Designing a nanobody against an integrating conjugative element protein

How does a binder cover a patch of greasy side chains while also satisfying the charges and backbone groups around it? That is the problem at this site on a PFL_4695 family integrating conjugative element protein from Gammaproteobacteria, where leucines lie alongside arginine, glutamate and serine.

Target sequence: MLPVNTPELIPGKVTSRSLQLPSIGALFLIGDDPDSRQWLSQHAARLAQLHAVGLVVNVSTIAGLQSLRTLAPDILLSPASGSELARRLQLQHYPVLITESTLTQQPSL

Starting nanobody: QLQLVESGGGLVQAGGSMRLSCAASRNFDFFIQGWHRQAPGKQRELVAKIFDGETLYADSVKGRFTISRDNTKNTVYLQMNSLKVEDTAVYYCAAFDILELKSYWGQGTQVTVSS

Co-folded model of the target and the binder:
Amino acid sequence: MLPVNTPELIPGKVTSRSLQLPSIGALFLIGDDPDSRQWLSQHAARLAQLHAVGLVVNVSTIAGLQSLRTLAPDILLSPASGSELARRLQLQHYPVLITESTLTQQPSL
Amino acid sequence: QLQLVESGGGLVQAGGSMRLSCAASRNFDFFIQGWHRQAPGKQRELVAKIFDGETLYADSVKGRFTISRDNTKNTVYLQMNSLKVEDTAVYYCAAFDILELKSYWGQGTQVTVSS
């Protein structure tokens, strides 16, 4: 249900680090800001290859959400609060890709 | 805490259809749910995911398989049509709790497609 707000997270730089999570596949966090849009466009093919699920953690309008889905039509995008993820992973910024072993803003192919 | 139970597997001829069910022991609204499969001697691979009404399929099953969820029964289904011998595998139901960062797996159900 829109709007979705995650006050703990804003667009910004994310330093890559290792994780030790259960096997979860690939999960990424974005907002509806220009930096998230550019990042999604740049990495859409890689994210699709990973079968990644995207959480849109700050988004105010259906038009904003649809715009993101148009950028990455082969990727599952859902609006959801990222507040508990931010707390659990000690995360302050998006965009970011999360796998069982890695948290990174720079997905490699 | 969460238990997933698959059912509906078995033997089917190539070209046939089969429906798998995955019943969850309780209702969870923020789970990424899906099906994976593992053929003998191969790594477990994604078949399909569903989250918030949105679906995602592996390329090898697009157009033949359909994932769906019945929230009133806490059950996820995999409808498999136009089955091929290469679809033979153990199929596992999976759920990922985004909030707790926990994965849950069923025990698996064998699907065997004969030529």
């Amino acid at each position: 249900m829109l709007p979705v707000n995650t006050p703990e997270l804003i667009p910004g730089k994310v330093t890559s680090r290792s994780l030790q999570l259960p096997s979860i596949g690939a999960l990424f966090l974005i907002g509806d800001d220009p930096d998230s849009r550019q990042w999604l466009s740049q990495h859409a093919a890689r994210l699709a290859q990973l079968h990644a699920v995207g959480l849109v953690v700050n988004v105010s309008t259906i038009a904003g959400l649809q715009s993101l889905r148009t950028l990455a039509p082969d990727i599952l995008l859902s609006p959801a609060s990222g507040s508990e993820l931010a707390r659990r992973l000690q995360l302050q910024h998006y965009p970011v890709l999360i796998t069982e072993s890695t948290l990174t803003q720079q997905p490699s192919l | 805490q969460l238990q997933l139970v698959e059912s509906g597997g078995g033997l089917v001829q190539a070209g046939g259809s089969m429906r798998l069910s995955c019943a969850a022991s309780r209702n969870f609204d923020f789970f990424i749910q899906g099906w994976h499969r593992q053929a003998p001697g191969k790594q477990r691979e994604l078949v399909a995911k569903i989250f918030d009404g949105e679906t995602l399929y592996a390329d090898s099953v697009k157009g033949r398989f359909t994932i769906s969820r019945d929230n009133t029964k806490n059950t996820v289904y995999l409808q498999m049509n136009s089955l091929k011998v290469e679809d033979t595998a153990v199929y596992y139901c999976a759920a990922f709790d985004i909030l707790e960062l926990k994965s849950y797996w069923g025990q698996g159900t064998q699907v065997t497609v004969s030529s």

All structures and outcomes here are computed predictions, with no experimental affinity data behind them. Residues are numbered sequentially along each chain, not by an antibody scheme. Each candidate makes substitutions in the current lead, the best nanobody so far, and is compared with it.

1. Q: The binder's D52, in CDR2, hydrogen-bonds to target S78. Does D52Y reduce predicted binding? A: Yes, it reduces it. Tyrosine only grazes S78, and binder I98 loses contact with target L85. The bulky ring probably cannot place its hydroxyl where aspartate makes its bond, so D52 stays.

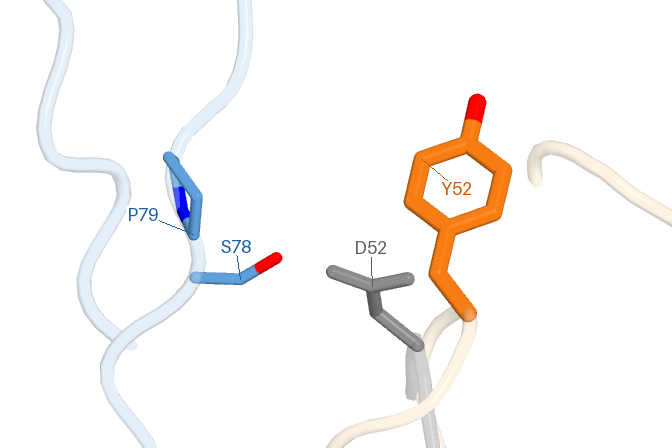
D52Y near target S78 and P79, with the old side chain gray, the new one orange and target residues blue. Only one of the repeated predictions is pictured each time, with dashes for its possible hydrogen bonds; some don't hold up in repeat predictions, and the text doesn't count them.

2. Q: The binder's E100, in CDR3, forms a salt bridge with target R88. Is the E100Y variant predicted to be a stronger or weaker binder than the current lead? A: Neither, about on par with it. Tyrosine lies against R88, which may compensate for the lost charge pair. The lead keeps E100.

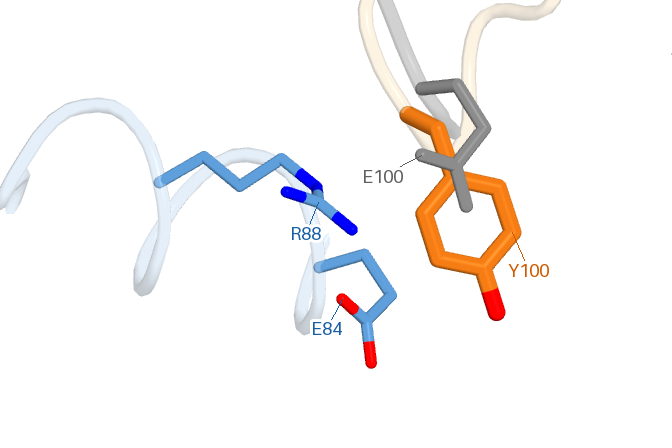
E100Y with target E84 and R88.

3. Q: The binder's L99, in CDR3, rests against E84 on a target helix. True or false: the L99D variant is expected to bind less tightly than the current lead. A: False; it is predicted to bind far more tightly and becomes the lead. D99 still touches E84 and gains a backbone hydrogen bond to target R88, while binder F96 reaches target L27. A small acidic residue may suit the neighborhood of R88, despite the like charge of E84.

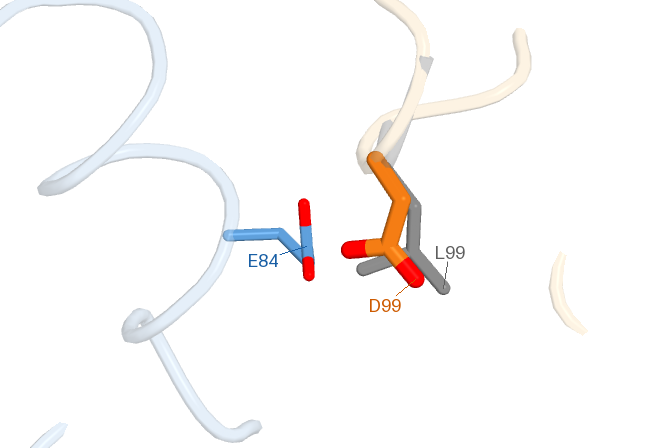
L99D beside target E84.

4. Q: The binder's L56, in CDR2, touches target H51 and L76. Is L56V predicted to improve on the current lead? A: No, it is a step backward, and L56 stays. Valine keeps both partners. Nearby, binder E54 no longer lies against target R69, while binder D52 settles against target S78. The cost may be indirect, but the contacts leave it unclear.

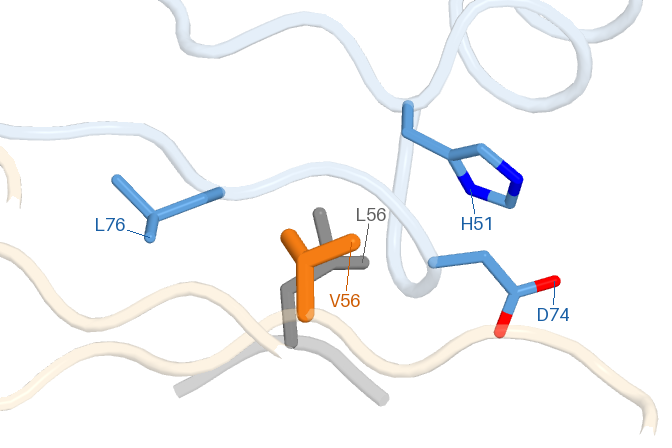
L56V with target H51, D74 and L76.

5. Q: The binder's D99 touches target E84 and makes a backbone hydrogen bond to R88. True or false: D99G would favor modelled binding. A: False; it is predicted to disfavor binding greatly, so D99 stays. Glycine keeps the backbone bond but loses E84, and binder F96 leaves target L27. This suggests that the aspartate side chain matters, perhaps for its charge or because glycine loosens the loop.

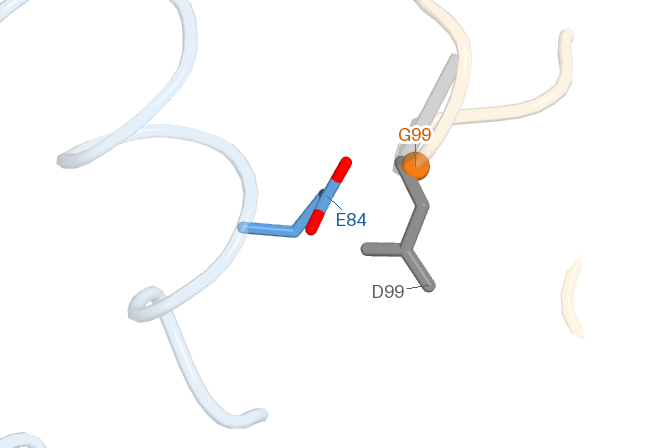
D99G beside target E84.

6. Q: In CDR3, D99 meets target E84 and R88, while S103 hydrogen-bonds to the backbone of target S23. Would D99I+S103K hurt the binder's predicted grip? A: Yes, severely, and neither substitution is kept. I99 retains both contacts, but K103 touches S23 without the bond. Binder L56 trades target H51 for D74, binder L101 gains target I24, and binder I98 loses target L85. Losing the aspartate is a plausible cause, though the two effects cannot be separated.

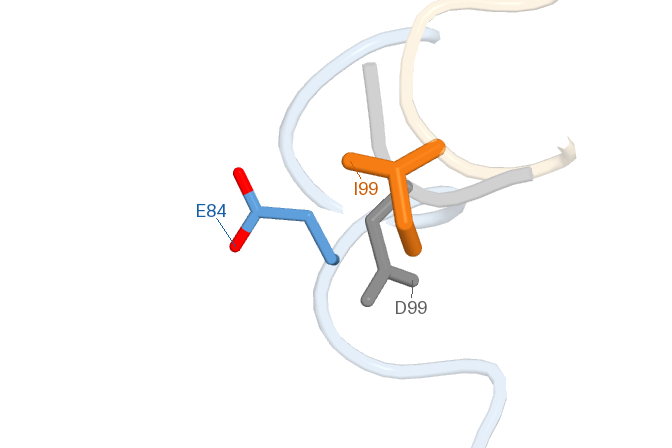
The D99I substitution of this pair, beside target E84.

7. Q: The binder's E54, in CDR2, forms a salt bridge with target R69 and lies against it and L76. Does E54R reduce predicted binding? A: No, it increases it, and R54 joins the lead. Arginine touches both residues, despite bringing a positive charge close to R69. Binder D52 gains packing against target S78, while binder F96 loses target L27. These contacts do not readily explain the gain.

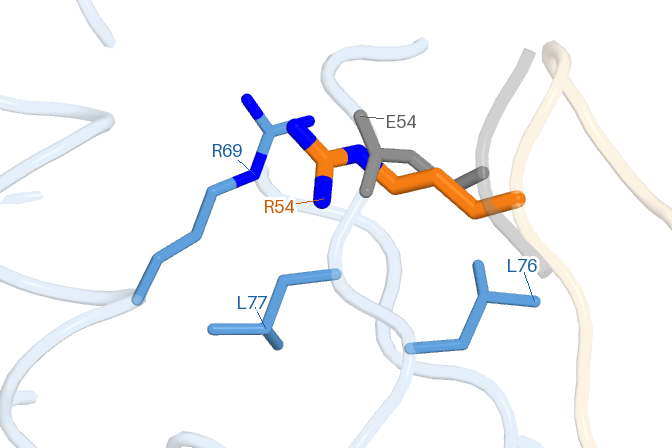
E54R with target R69, L76 and L77.

8. Q: The binder's I32, in CDR1, sits against V53 on a target strand. Is the I32W variant a stronger or weaker binder in the predictions? A: Much weaker, so I32 stays. Tryptophan still touches V53, but binder D52 loses its packing against target S78. The large ring may crowd this spot and shift neighboring contacts.

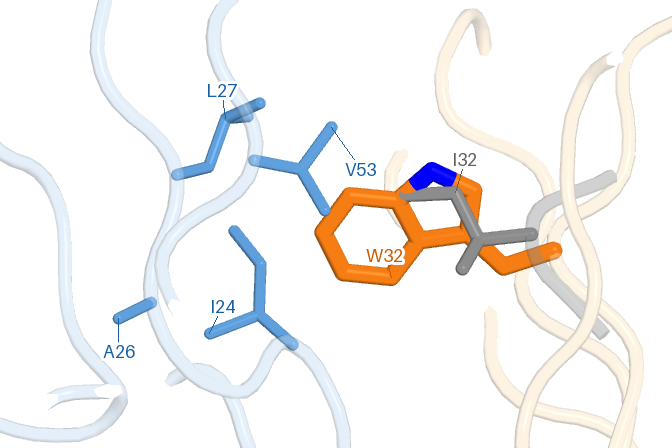
I32W with target I24, A26, L27 and V53.

9. Q: The binder's L101, in CDR3, nestles among target L21, L85, R88 and L89. True or false: the L101F variant is expected to bind less tightly than the current lead. A: True, far less tightly by prediction, and it is dropped. Phenylalanine keeps the leucine contacts but loses R88. A flat, rigid ring probably fits this hydrophobic cluster less well than a branched chain.

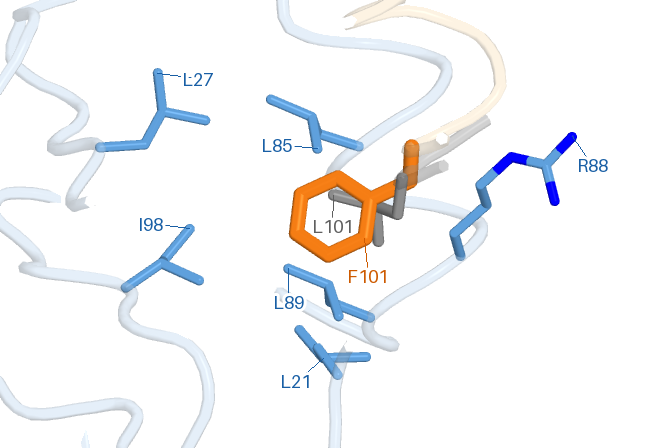
L101F among target L21, L27, L85, R88 and L89.

10. Q: The lead still has L101 among those target leucines and R88. Is L101S predicted to be an improvement? A: No, it is a large step backward, and L101 stays. Serine merely brushes L85 and R88. Binder I98 also loses target L85, although binder K49 gains target V53. Serine seems too small and polar to fill the space.

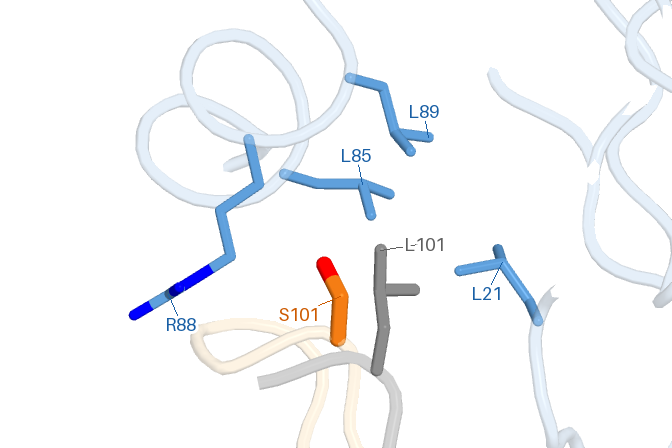
L101S among target L21, L85, R88 and L89.

11. Q: The binder's K102, in CDR3, hardly reaches P22 in a target loop. True or false: K102F would favor computed binding. A: False; predicted binding is essentially unaffected, and K102 stays. Phenylalanine does rest against P22, but this contact may be too peripheral to matter.

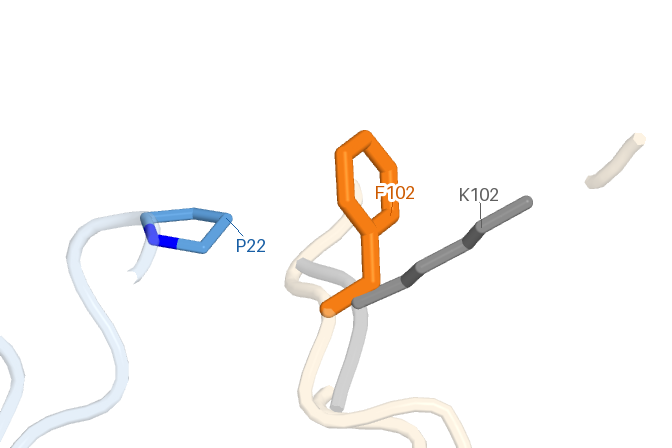
K102F beside target P22.

12. Q: The binder's F30, in CDR1, has no lasting target contact, while F96, in CDR3, touches target I24. Would F30N+F96E hurt the predicted grip? A: No, it would improve it, and both substitutions enter the lead. N30 likewise lacks a steady partner. E96 keeps I24 and hydrogen-bonds to the backbone of target G25, while binder S103 gains packing against target S23. The new bond may help, but neither substitution is tested alone.

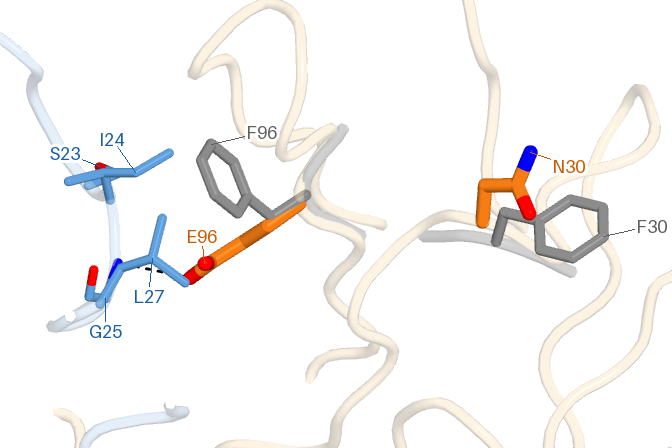
F30N+F96E with target S23, I24, G25 and L27.

13. Q: The binder's D52 lies against target S78 and hydrogen-bonds to it. Does D52Q reduce predicted binding? A: No, it holds, and the lead is unchanged. Glutamine stays against S78 and bonds instead to the backbone of target P79. Together with D52Y, this suggests that a hydrogen bond is useful here but its partner can vary.

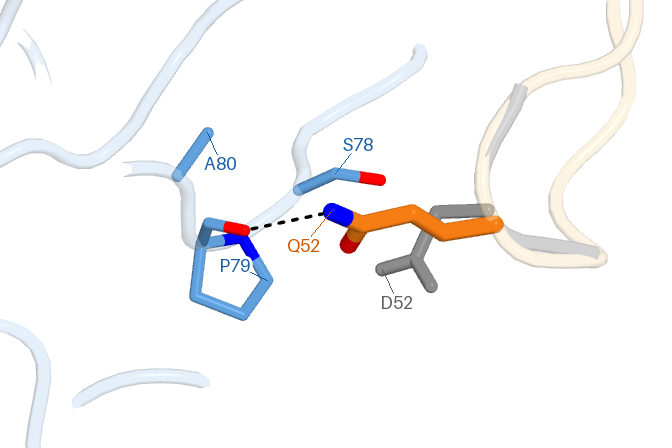
D52Q with target S78, P79 and A80.

14. Q: The binder's F51, in CDR2, covers target L55, L76 and S78. Is the F51N variant predicted to be a stronger or weaker binder than the current lead? A: Far weaker, so F51 stays. Asparagine keeps L76 and hydrogen-bonds to S78, but loses L55, and binder D52 loses its packing against S78. A polar bond apparently cannot replace the ring's hydrophobic coverage.

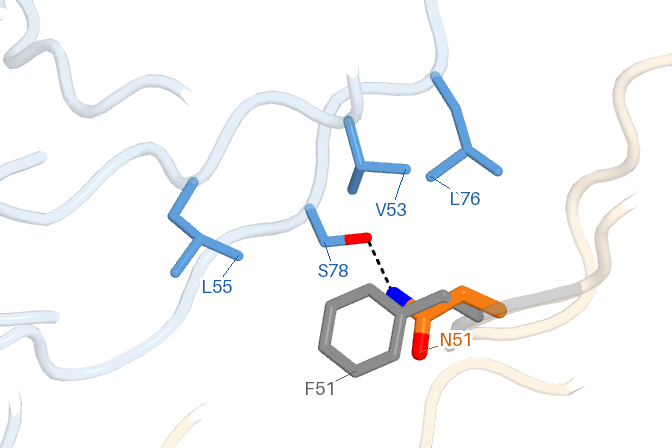
F51N with target V53, L55, L76 and S78.

15. Q: In CDR2, F51 contacts target L55, L76 and S78, while A58 just skims target H51. True or false: the F51W+A58S variant is expected to bind less tightly. A: True, the predicted loss is large, and both substitutions are dropped. W51 keeps L55 and S78 but trades L76 for target V53 and G54. Binder R54 also loses L76, and S58 makes no lasting contact. The larger ring may sit awkwardly, though A58S could share the blame.

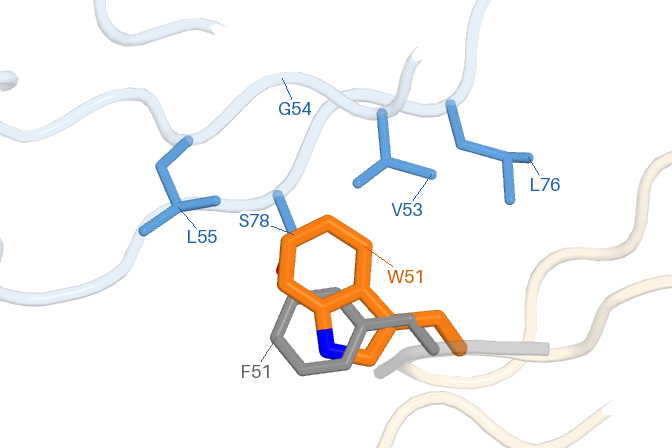
The F51W substitution of this pair, with target V53, G54, L55, L76 and S78.

16. Q: The binder's S103 touches target S23 and hydrogen-bonds to its backbone. Is S103M predicted to improve on the current lead? A: No, the two are roughly equal, and S103 stays. Methionine gives up the bond but lies along target S23 and I24, which may be an even trade.

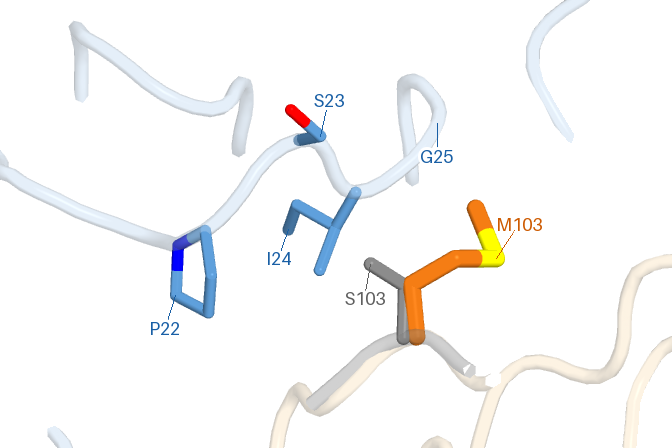
S103M with target P22, S23, I24 and G25.

The best design overall carries F30N+E54R+F96E+L99D. It is predicted to bind far better than the starting nanobody, and its interface is modelled with confidence.

Final nanobody: QLQLVESGGGLVQAGGSMRLSCAASRNFDNFIQGWHRQAPGKQRELVAKIFDGRTLYADSVKGRFTISRDNTKNTVYLQMNSLKVEDTAVYYCAAEDIDELKSYWGQGTQVTVSS

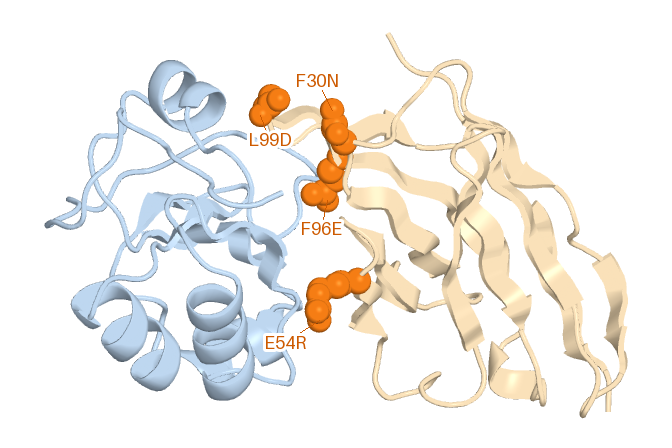
The final complex, with the target pale blue, the binder pale orange and side chains that differ from the start as orange spheres.

The predictions favor a closely fitted hydrophobic center: binder F51 over target L55 and L76, binder L101 among target L21, L85 and L89, and binder I32 against target V53. Binder I98, never varied, spans target L55 and L85, and leucine does better than valine at binder position 56.

Around that center, they favor aspartate at binder position 99, near target E84 and R88, and a hydrogen-bonding aspartate or glutamine at 52. Arginine is preferred to glutamate at 54, against simple charge logic, and N30 with E96 is favored as a pair. Binder positions 100, 102 and 103 tolerate tyrosine, phenylalanine and methionine respectively, without gain.

The changes to avoid, by these predictions, are bulky rings at binder positions 32, 52 and 101, small polar residues at 51 and 101, and loss of the aspartate at 99. Tryptophan at 51 is also suspect, though it is tested only in a pair.